# Shaping a Helical Minibinder for a SUF System Fe-S Assembly Protein

A phenylalanine projects from a helix of the target, a bacterial SUF system NifU family Fe-S cluster assembly protein, presenting an aromatic ring among charged and polar neighbours. The starting design, a 68-residue minibinder, laid two helices against this surface.

Target sequence: MTAGKPAGIPEPQLDDLYQEIIFDHYRSPRNKGPMPDAMVSCQQDNPFCGDEITVELKVADGVVSDLMFDGRGCSISQASASMMTEELQGKPVDEALEFAAHFRGLMQGKDDDGEWDELGDLEALKGVTKFAVRVKCATLAWSTFAEAAGQASHDG

Starting binder sequence: NESPEEIFERLLRQLFRFFLNFAARIAREFEASPSPEAAREFERDMEFLFNFFAEDLEDIIAEYLANQ

Predicted structure:
Amino acid sequence: MTAGKPAGIPEPQLDDLYQEIIFDHYRSPRNKGPMPDAMVSCQQDNPFCGDEITVELKVADGVVSDLMFDGRGCSISQASASMMTEELQGKPVDEALEFAAHFRGLMQGKDDDGEWDELGDLEALKGVTKFAVRVKCATLAWSTFAEAAGQASHDG
Amino acid sequence: NESPEEIFERLLRQLFRFFLNFAARIAREFEASPSPEAAREFERDMEFLFNFFAEDLEDIIAEYLANQ
């Protein structure tokens, strides 16, 4: 079964696909829940909209071996956290931190148009950049991850 | 180039289309295997969908107001 668009049709509404991806991660979050044996647990909140994200992780041999999030918030913060755990789990810590910094920069308007195409499901969050309030929602989990991963590297 | 009114109407139609399509999908999931547990999942999924809709609607309205 092909999911592609027929030739000659006006540019498809990519926002429909992005809304479905975001809602899927919001309704069915990946890697959400407690990590009782976490090596590091960090929590951040957005005092302006009430989002609250906890990130818990383990590092083994310099790799983010386990990554979970928990908390509450708007659909954007929850979906972004879900996508983050899928993207960063299994990466070397340094690469994960670099990726997180890159994504946060893109959300804050430091983008080149071509850079979003390389981000898979995270491209769904590109449209969020139009809404300054939502940018904070979309980046909260990634900021929390950077804090947690920094602690794991410094302590270990 | 779309006017602010055209953008507002297009985004609003897109939001309603998404809502209706996903609500129908959730309803079909419930209908396929009805039970008290499936009913609770249906209600939870619909609550998520309504919250998502409300958040997107707020953003669409804010975008329109910003372009006045």

All structures and binding effects here were computed, not measured, and may be mistaken.

In the starting model, that phenylalanine, target F23, was surrounded by binder F18 and F22 from helix 1 and F48, L49 and F52 from helix 2. Salt bridges reached target D16, E20, R27 and R134. Each design below was made from, and compared with, the best design up to that point, called the parent.

## 1. F52I+D59L

Swapped into the parent, the F52I+D59L changes impaired predicted binding. On binder helix 2, F52 had rested against target Q19, I22, F23, Y26 and S75, while binder D59 had formed a salt bridge with target R134. The variant could not be placed reliably on the target. Isoleucine covers less surface than phenylalanine and leucine cannot pair with a charge, so either loss may have mattered.

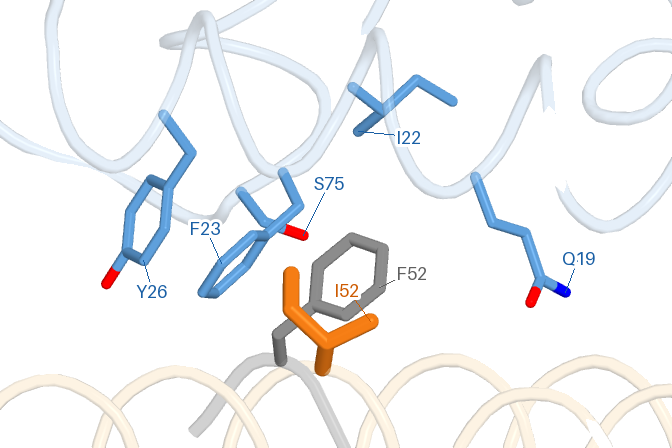
F52I beside target Q19, I22, F23, Y26 and S75, with the old side chain gray, the new one orange and target residues blue. Dashes in these pictures mark polar contacts in a single prediction; the description keeps to bonds found in a majority of the models.

## 2. I26F+F48I

In the I26F+F48I variant, the modelled interaction was greatly strengthened. On binder helix 1, I26 had only grazed target R27, whereas the new ring packed against both target F23 and R27. On helix 2, I48 kept its predecessor's contacts with target F23, Y26 and R27, although binder F52 lost touch with target Q19. The added packing at position 26 plausibly helped, but neither change was tested alone. This design became the parent.

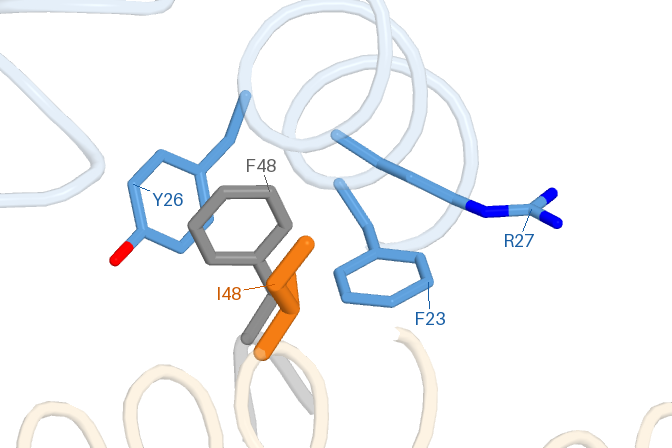
F48I with target F23, Y26 and R27.

## 3. Q14N+F52L

The Q14N+F52L form of the binder was predicted to grip the target far less tightly. Binder Q14, on helix 1, had merely brushed target D15, D16 and Q19, while binder F52 had lain across target I22, F23, Y26 and S75. No dependable model of the complex emerged. Together with design 1, this suggested that a smaller aliphatic side chain substitutes poorly for the ring at 52, though both designs carried a second change.

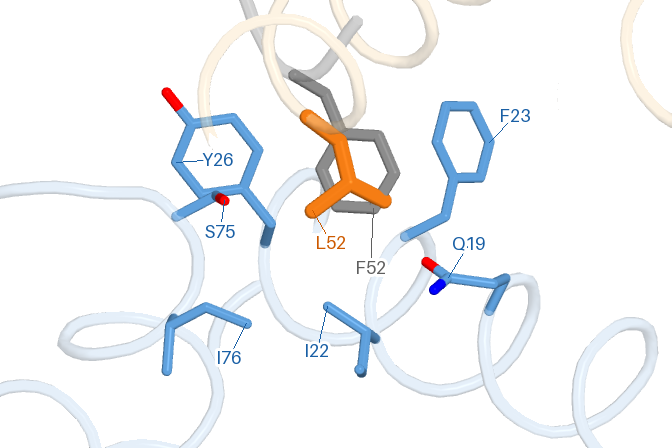
F52L among target Q19, I22, F23, Y26, S75 and I76.

## 4. F18E+D56A

Benchmarked against the parent, the F18E+D56A variant ranked lower for predicted binding. Binder F18 had covered target Q19, E20 and F23, but glutamate found no lasting partner, perhaps because an acid is ill suited to a spot between a ring and another acid. On helix 2, D56A traded a hydrogen bond to target Q19 for packing against target Y18. Binder F52 and D59 also reached that tyrosine, while binder R17 lost its salt bridge to target D16.

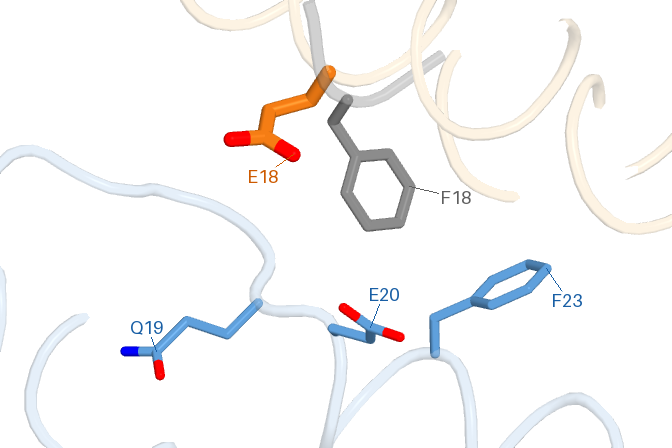
F18E facing target Q19, E20 and F23.

## 5. E2K+E55L

Introduced into the parent, E2K+E55L severely impaired computed binding. Binder E2, in a loop, had sat near the like charge of target E11. Binder E55, on helix 2, had touched target C74 and hydrogen-bonded to both the backbone and side chain of target S75. The variant's position was uncertain, but a leucine side chain cannot make those bonds, and their loss probably outweighed any relief of charge repulsion.

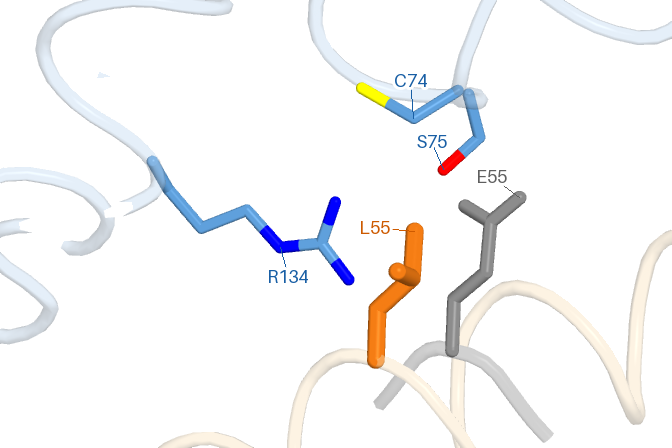
E55L, overlaid on the parent's pose, with target C74, S75 and R134.

## 6. Q14V+I48E+D59T+E63N

In the Q14V+I48E+D59T+E63N variant, the predicted interaction was greatly weakened. Binder I48 had packed against target F23, Y26 and R27. Further along helix 2, D59 and E63 had touched target F131, with D59 also pairing with target R134; binder Q14 had been peripheral. Placing a charge against aromatic rings and removing a salt bridge were both plausible costs, but there was no trustworthy pose to examine.

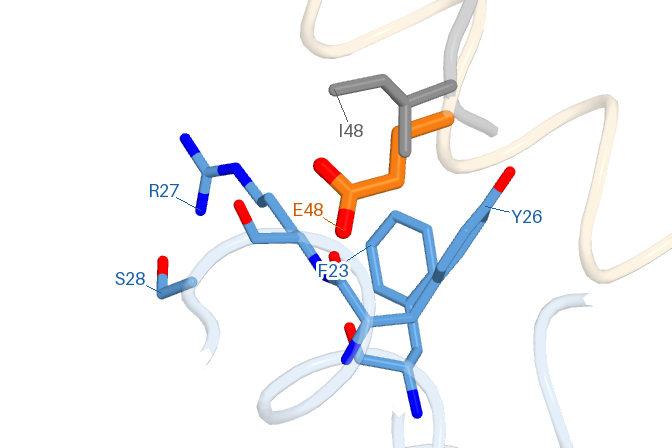
I48E, overlaid on the parent's pose, with target F23, Y26, R27 and S28.

## 7. L15N+F18Y+N51Y+D56T

The L15N+F18Y+N51Y+D56T form was expected to hold the target much less tightly. Binder L15 and N51 had scarcely reached target Q19 and Y26, respectively. F18Y added a hydroxyl to a ring packed against target F23, and D56T shortened the side chain that had bonded to target Q19. Making L15 polar might also have unsettled helix 1. With no convincing bound arrangement, the cause remained open.

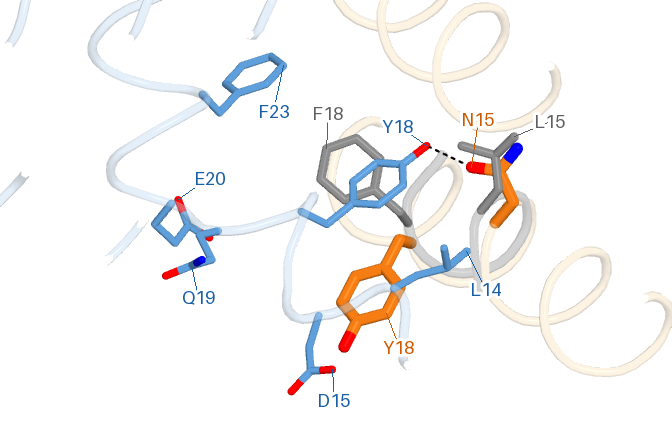
F18Y and L15N near target L14, D15, Y18, Q19, E20 and F23.

## 8. R25Y+E55S+D59N+E63V

Compared with the parent, the R25Y+E55S+D59N+E63V variant ranked far lower for computed binding. Binder R25, on helix 1, had only skimmed target E20, and binder E63 had leaned on target F131. The new contacts could not be established. However, serine at 55 was probably too short to keep the bonds to target S75, and asparagine at 59 lacked the charge that had paired with target R134. Designs 5 and 6 had raised similar suspicions.

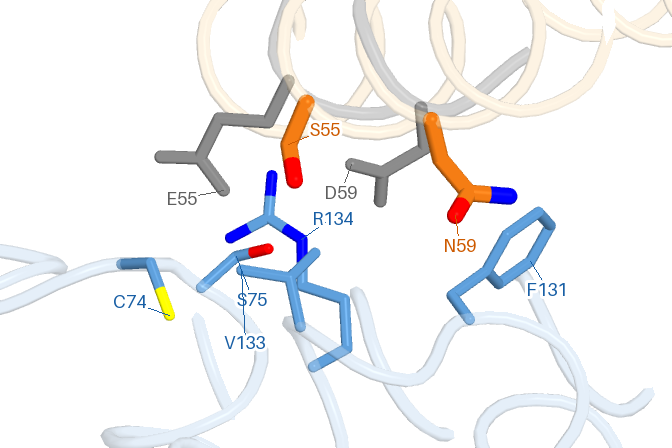
E55S and D59N, overlaid on the parent's pose, with target C74, S75, F131, V133 and R134.

## 9. F22M+I48A

Placed in the parent, the F22M+I48A changes impaired modelled binding. Binder M22 kept contact with target F23 but not E20, and binder A48 reached target Y26 but no longer F23 or R27. The binder shifted, pulling its F26 off the target and bringing its R25 near the like charge of target R27. New contacts, including a hydrogen bond from binder Q14 to target D16, apparently did not repay the thinner packing around target F23.

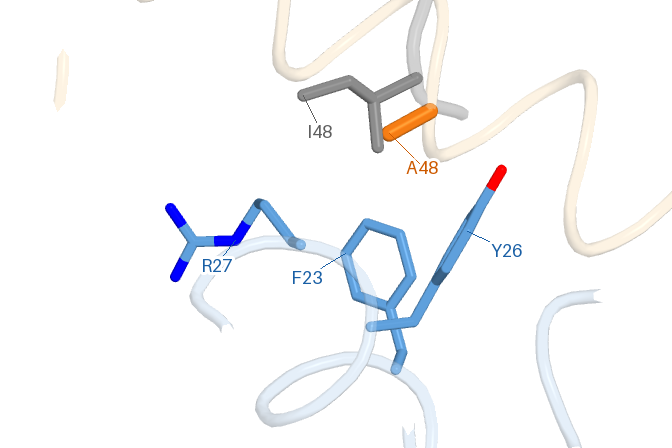
I48A with target F23, Y26 and R27.

## 10. F26A+E29P+L49Y+D56G

In the F26A+E29P+L49Y+D56G variant, the computed interaction was sharply weakened. Binder F26 and L49 had both packed against target F23; one was cut back and the other enlarged. Binder E29 had hardly touched target R27, and binder D56 had bonded to target Q19. Proline and glycine both tend to destabilize helices, so the fold may have suffered along with the packing. No reliable complex was obtained.

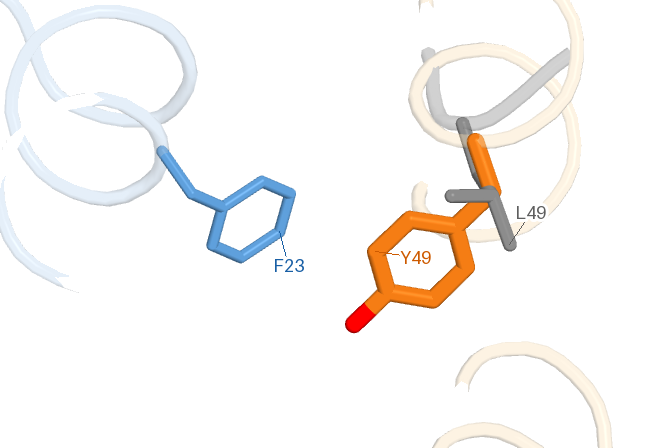
L49Y next to target F23.

## 11. N21R+D56Q

The N21R+D56Q form was predicted to grip the target more tightly. On binder helix 1, N21 had lacked a steady partner, but the longer, positive arginine formed a salt bridge with target E20. Binder Q56 retained the hydrogen bond to target Q19. The new ion pair was the most visible explanation, although shedding a negative charge near an acidic target helix might also have helped. Both changes were carried forward.

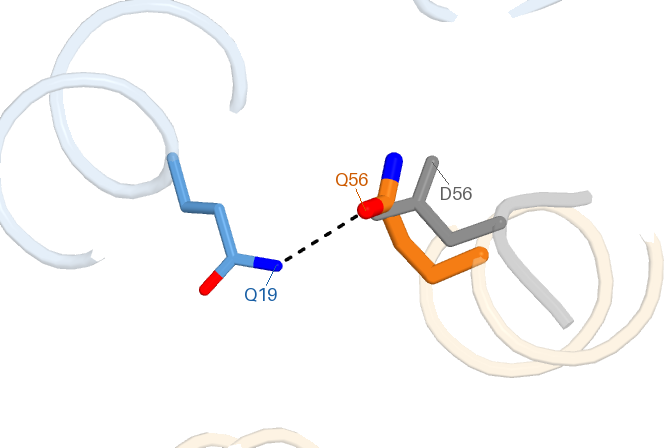
D56Q beside target Q19.

## 12. I7E+L11M+E37G+E63Y

Set against the parent, the I7E+L11M+E37G+E63Y variant ranked higher for predicted binding. Early in binder helix 1, two previously idle positions engaged target K130, E7 through a salt bridge and M11 through packing. Binder E63 had by then only grazed target F131, whereas tyrosine lay against both target K130 and F131. Lysine offers a charged tip and a nonpolar stem, which may explain why this mixture suited it.

Binder Q14 also gained packing and a hydrogen bond to the backbone at target D15. Position 37 on helix 2 had no steady contact before or after. No single change could be credited, and the whole set passed into the new parent.

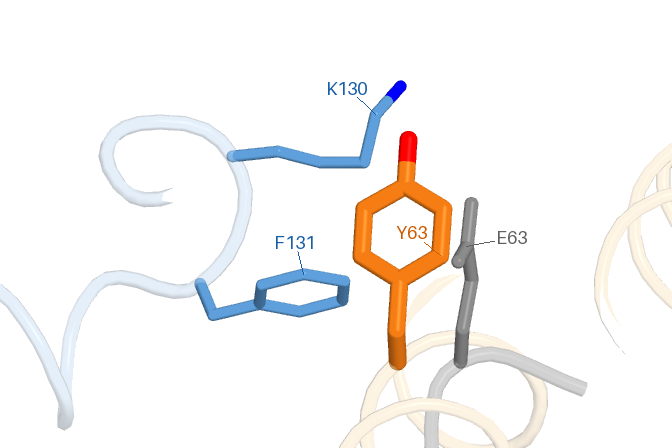
E63Y with target K130 and F131.

## 13. L49I+D59Y

Swapped into the parent, L49I+D59Y greatly impaired predicted binding. Binder I49 still touched target F23, but tyrosine at 59 gave up the salt bridge to target R134 and packed against target I9, P12 and F131. The binder moved, taking its E7 and M11 away from target K130 and leaving E7 near the like charge of target E11. As every design that replaced D59 fared worse, its salt bridge may have helped hold the binder in register.

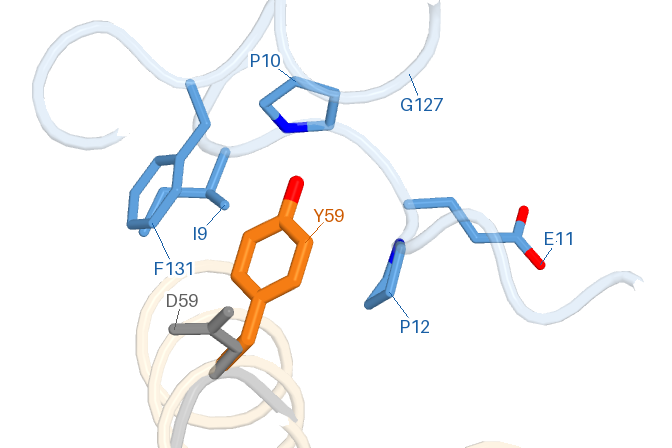
D59Y, with the parent overlaid on the new pose, near target I9, P10, E11, P12, G127 and F131.

## 14. F22T+R44D

In the F22T+R44D variant, the modelled interaction was roughly preserved. Binder T22 still touched target F23 but lost target E20. On helix 2, R44D removed a positive charge near target R27 without forming a steady contact, while binder R25 drew near that same arginine. Either both changes were nearly neutral or their effects cancelled. The parent was retained.

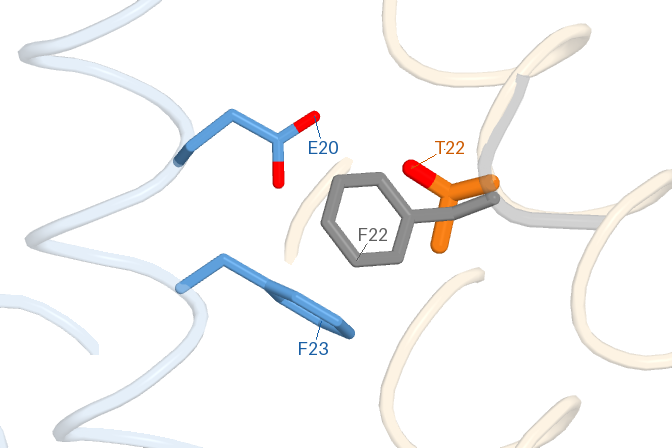
F22T with target E20 and F23.

## 15. R17E+F18V

The R17E+F18V form was expected to grip the target less tightly. Reversing the charge at binder position 17 turned a salt bridge with target D16 into an encounter between acids. Binder V18 touched target D16 and Q19 but fell short of target E20 and F23, and binder Q14 lost its bond to the backbone of target D15. Repulsion and lost aromatic packing could each have contributed.

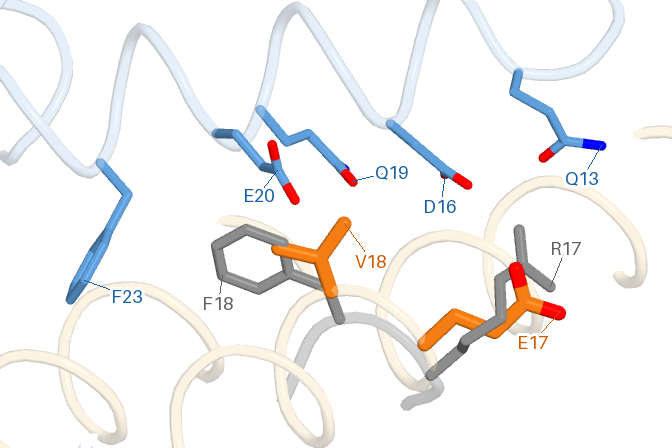
F18V and R17E near target Q13, D16, Q19, E20 and F23.

## 16. F26V+L49F

Benchmarked against the parent, the F26V+L49F variant ranked lower for computed binding. Valine at binder position 26 lost the ring's contacts with target F23 and R27. Binder F49 packed against target F23 as leucine had, while binder F22 slipped off target E20. Read with design 2, this suggested that position 26 needed a large side chain to reach the target, though crowding at 49 was not excluded.

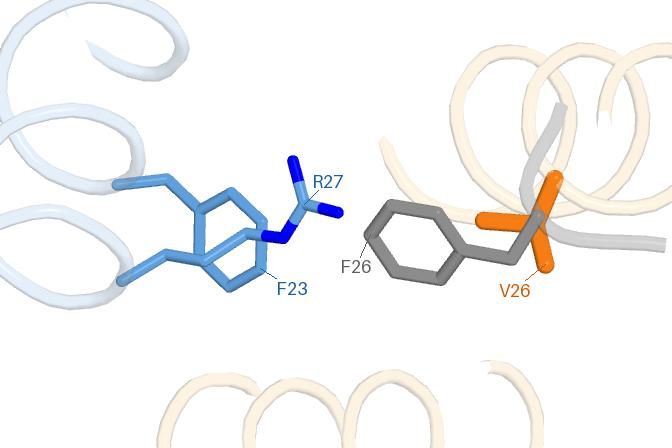
F26V with target F23 and R27.

## What the target wants from a binder

Design 12 was the best overall, with far better predicted binding than the start and a confidently modelled interface. It carried I7E+L11M+N21R+I26F+E37G+F48I+D56Q+E63Y.

Final binder sequence: NESPEEEFERMLRQLFRFFLRFAARFAREFEASPSPGAAREFERDMEILFNFFAEQLEDIIAYYLANQ

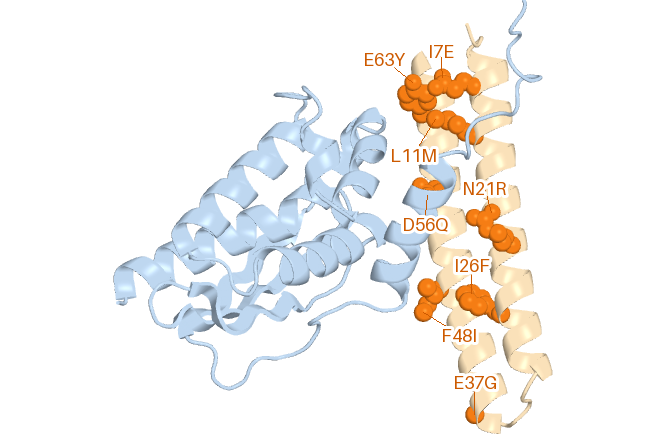
The final complex, with the target pale blue, the binder pale orange and side chains that differ from the start as orange spheres.

Because changes always came in groups, preferences at single positions remain inferences. The predictions favored a nonpolar enclosure for target F23, built from phenylalanines at binder positions 18, 26 and 52, with isoleucine at 48 and leucine at 49. Position 22 appeared more tolerant.

Around this core, they favored matched polar groups: binder E55 for target S75, binder D59 for target R134, and binder R17 and R21 for target D16 and E20. Binder D45, never varied, paired with target R27. At the edge, an acid at binder position 7, methionine at 11 and tyrosine at 63 suited the patch formed by target K130 and F131.

The predictions disfavored designs that shrank the rings at binder positions 18, 26 or 52, put an acid at 18 or 48, reversed the charge at 17, or gave up the acids at 55 and 59.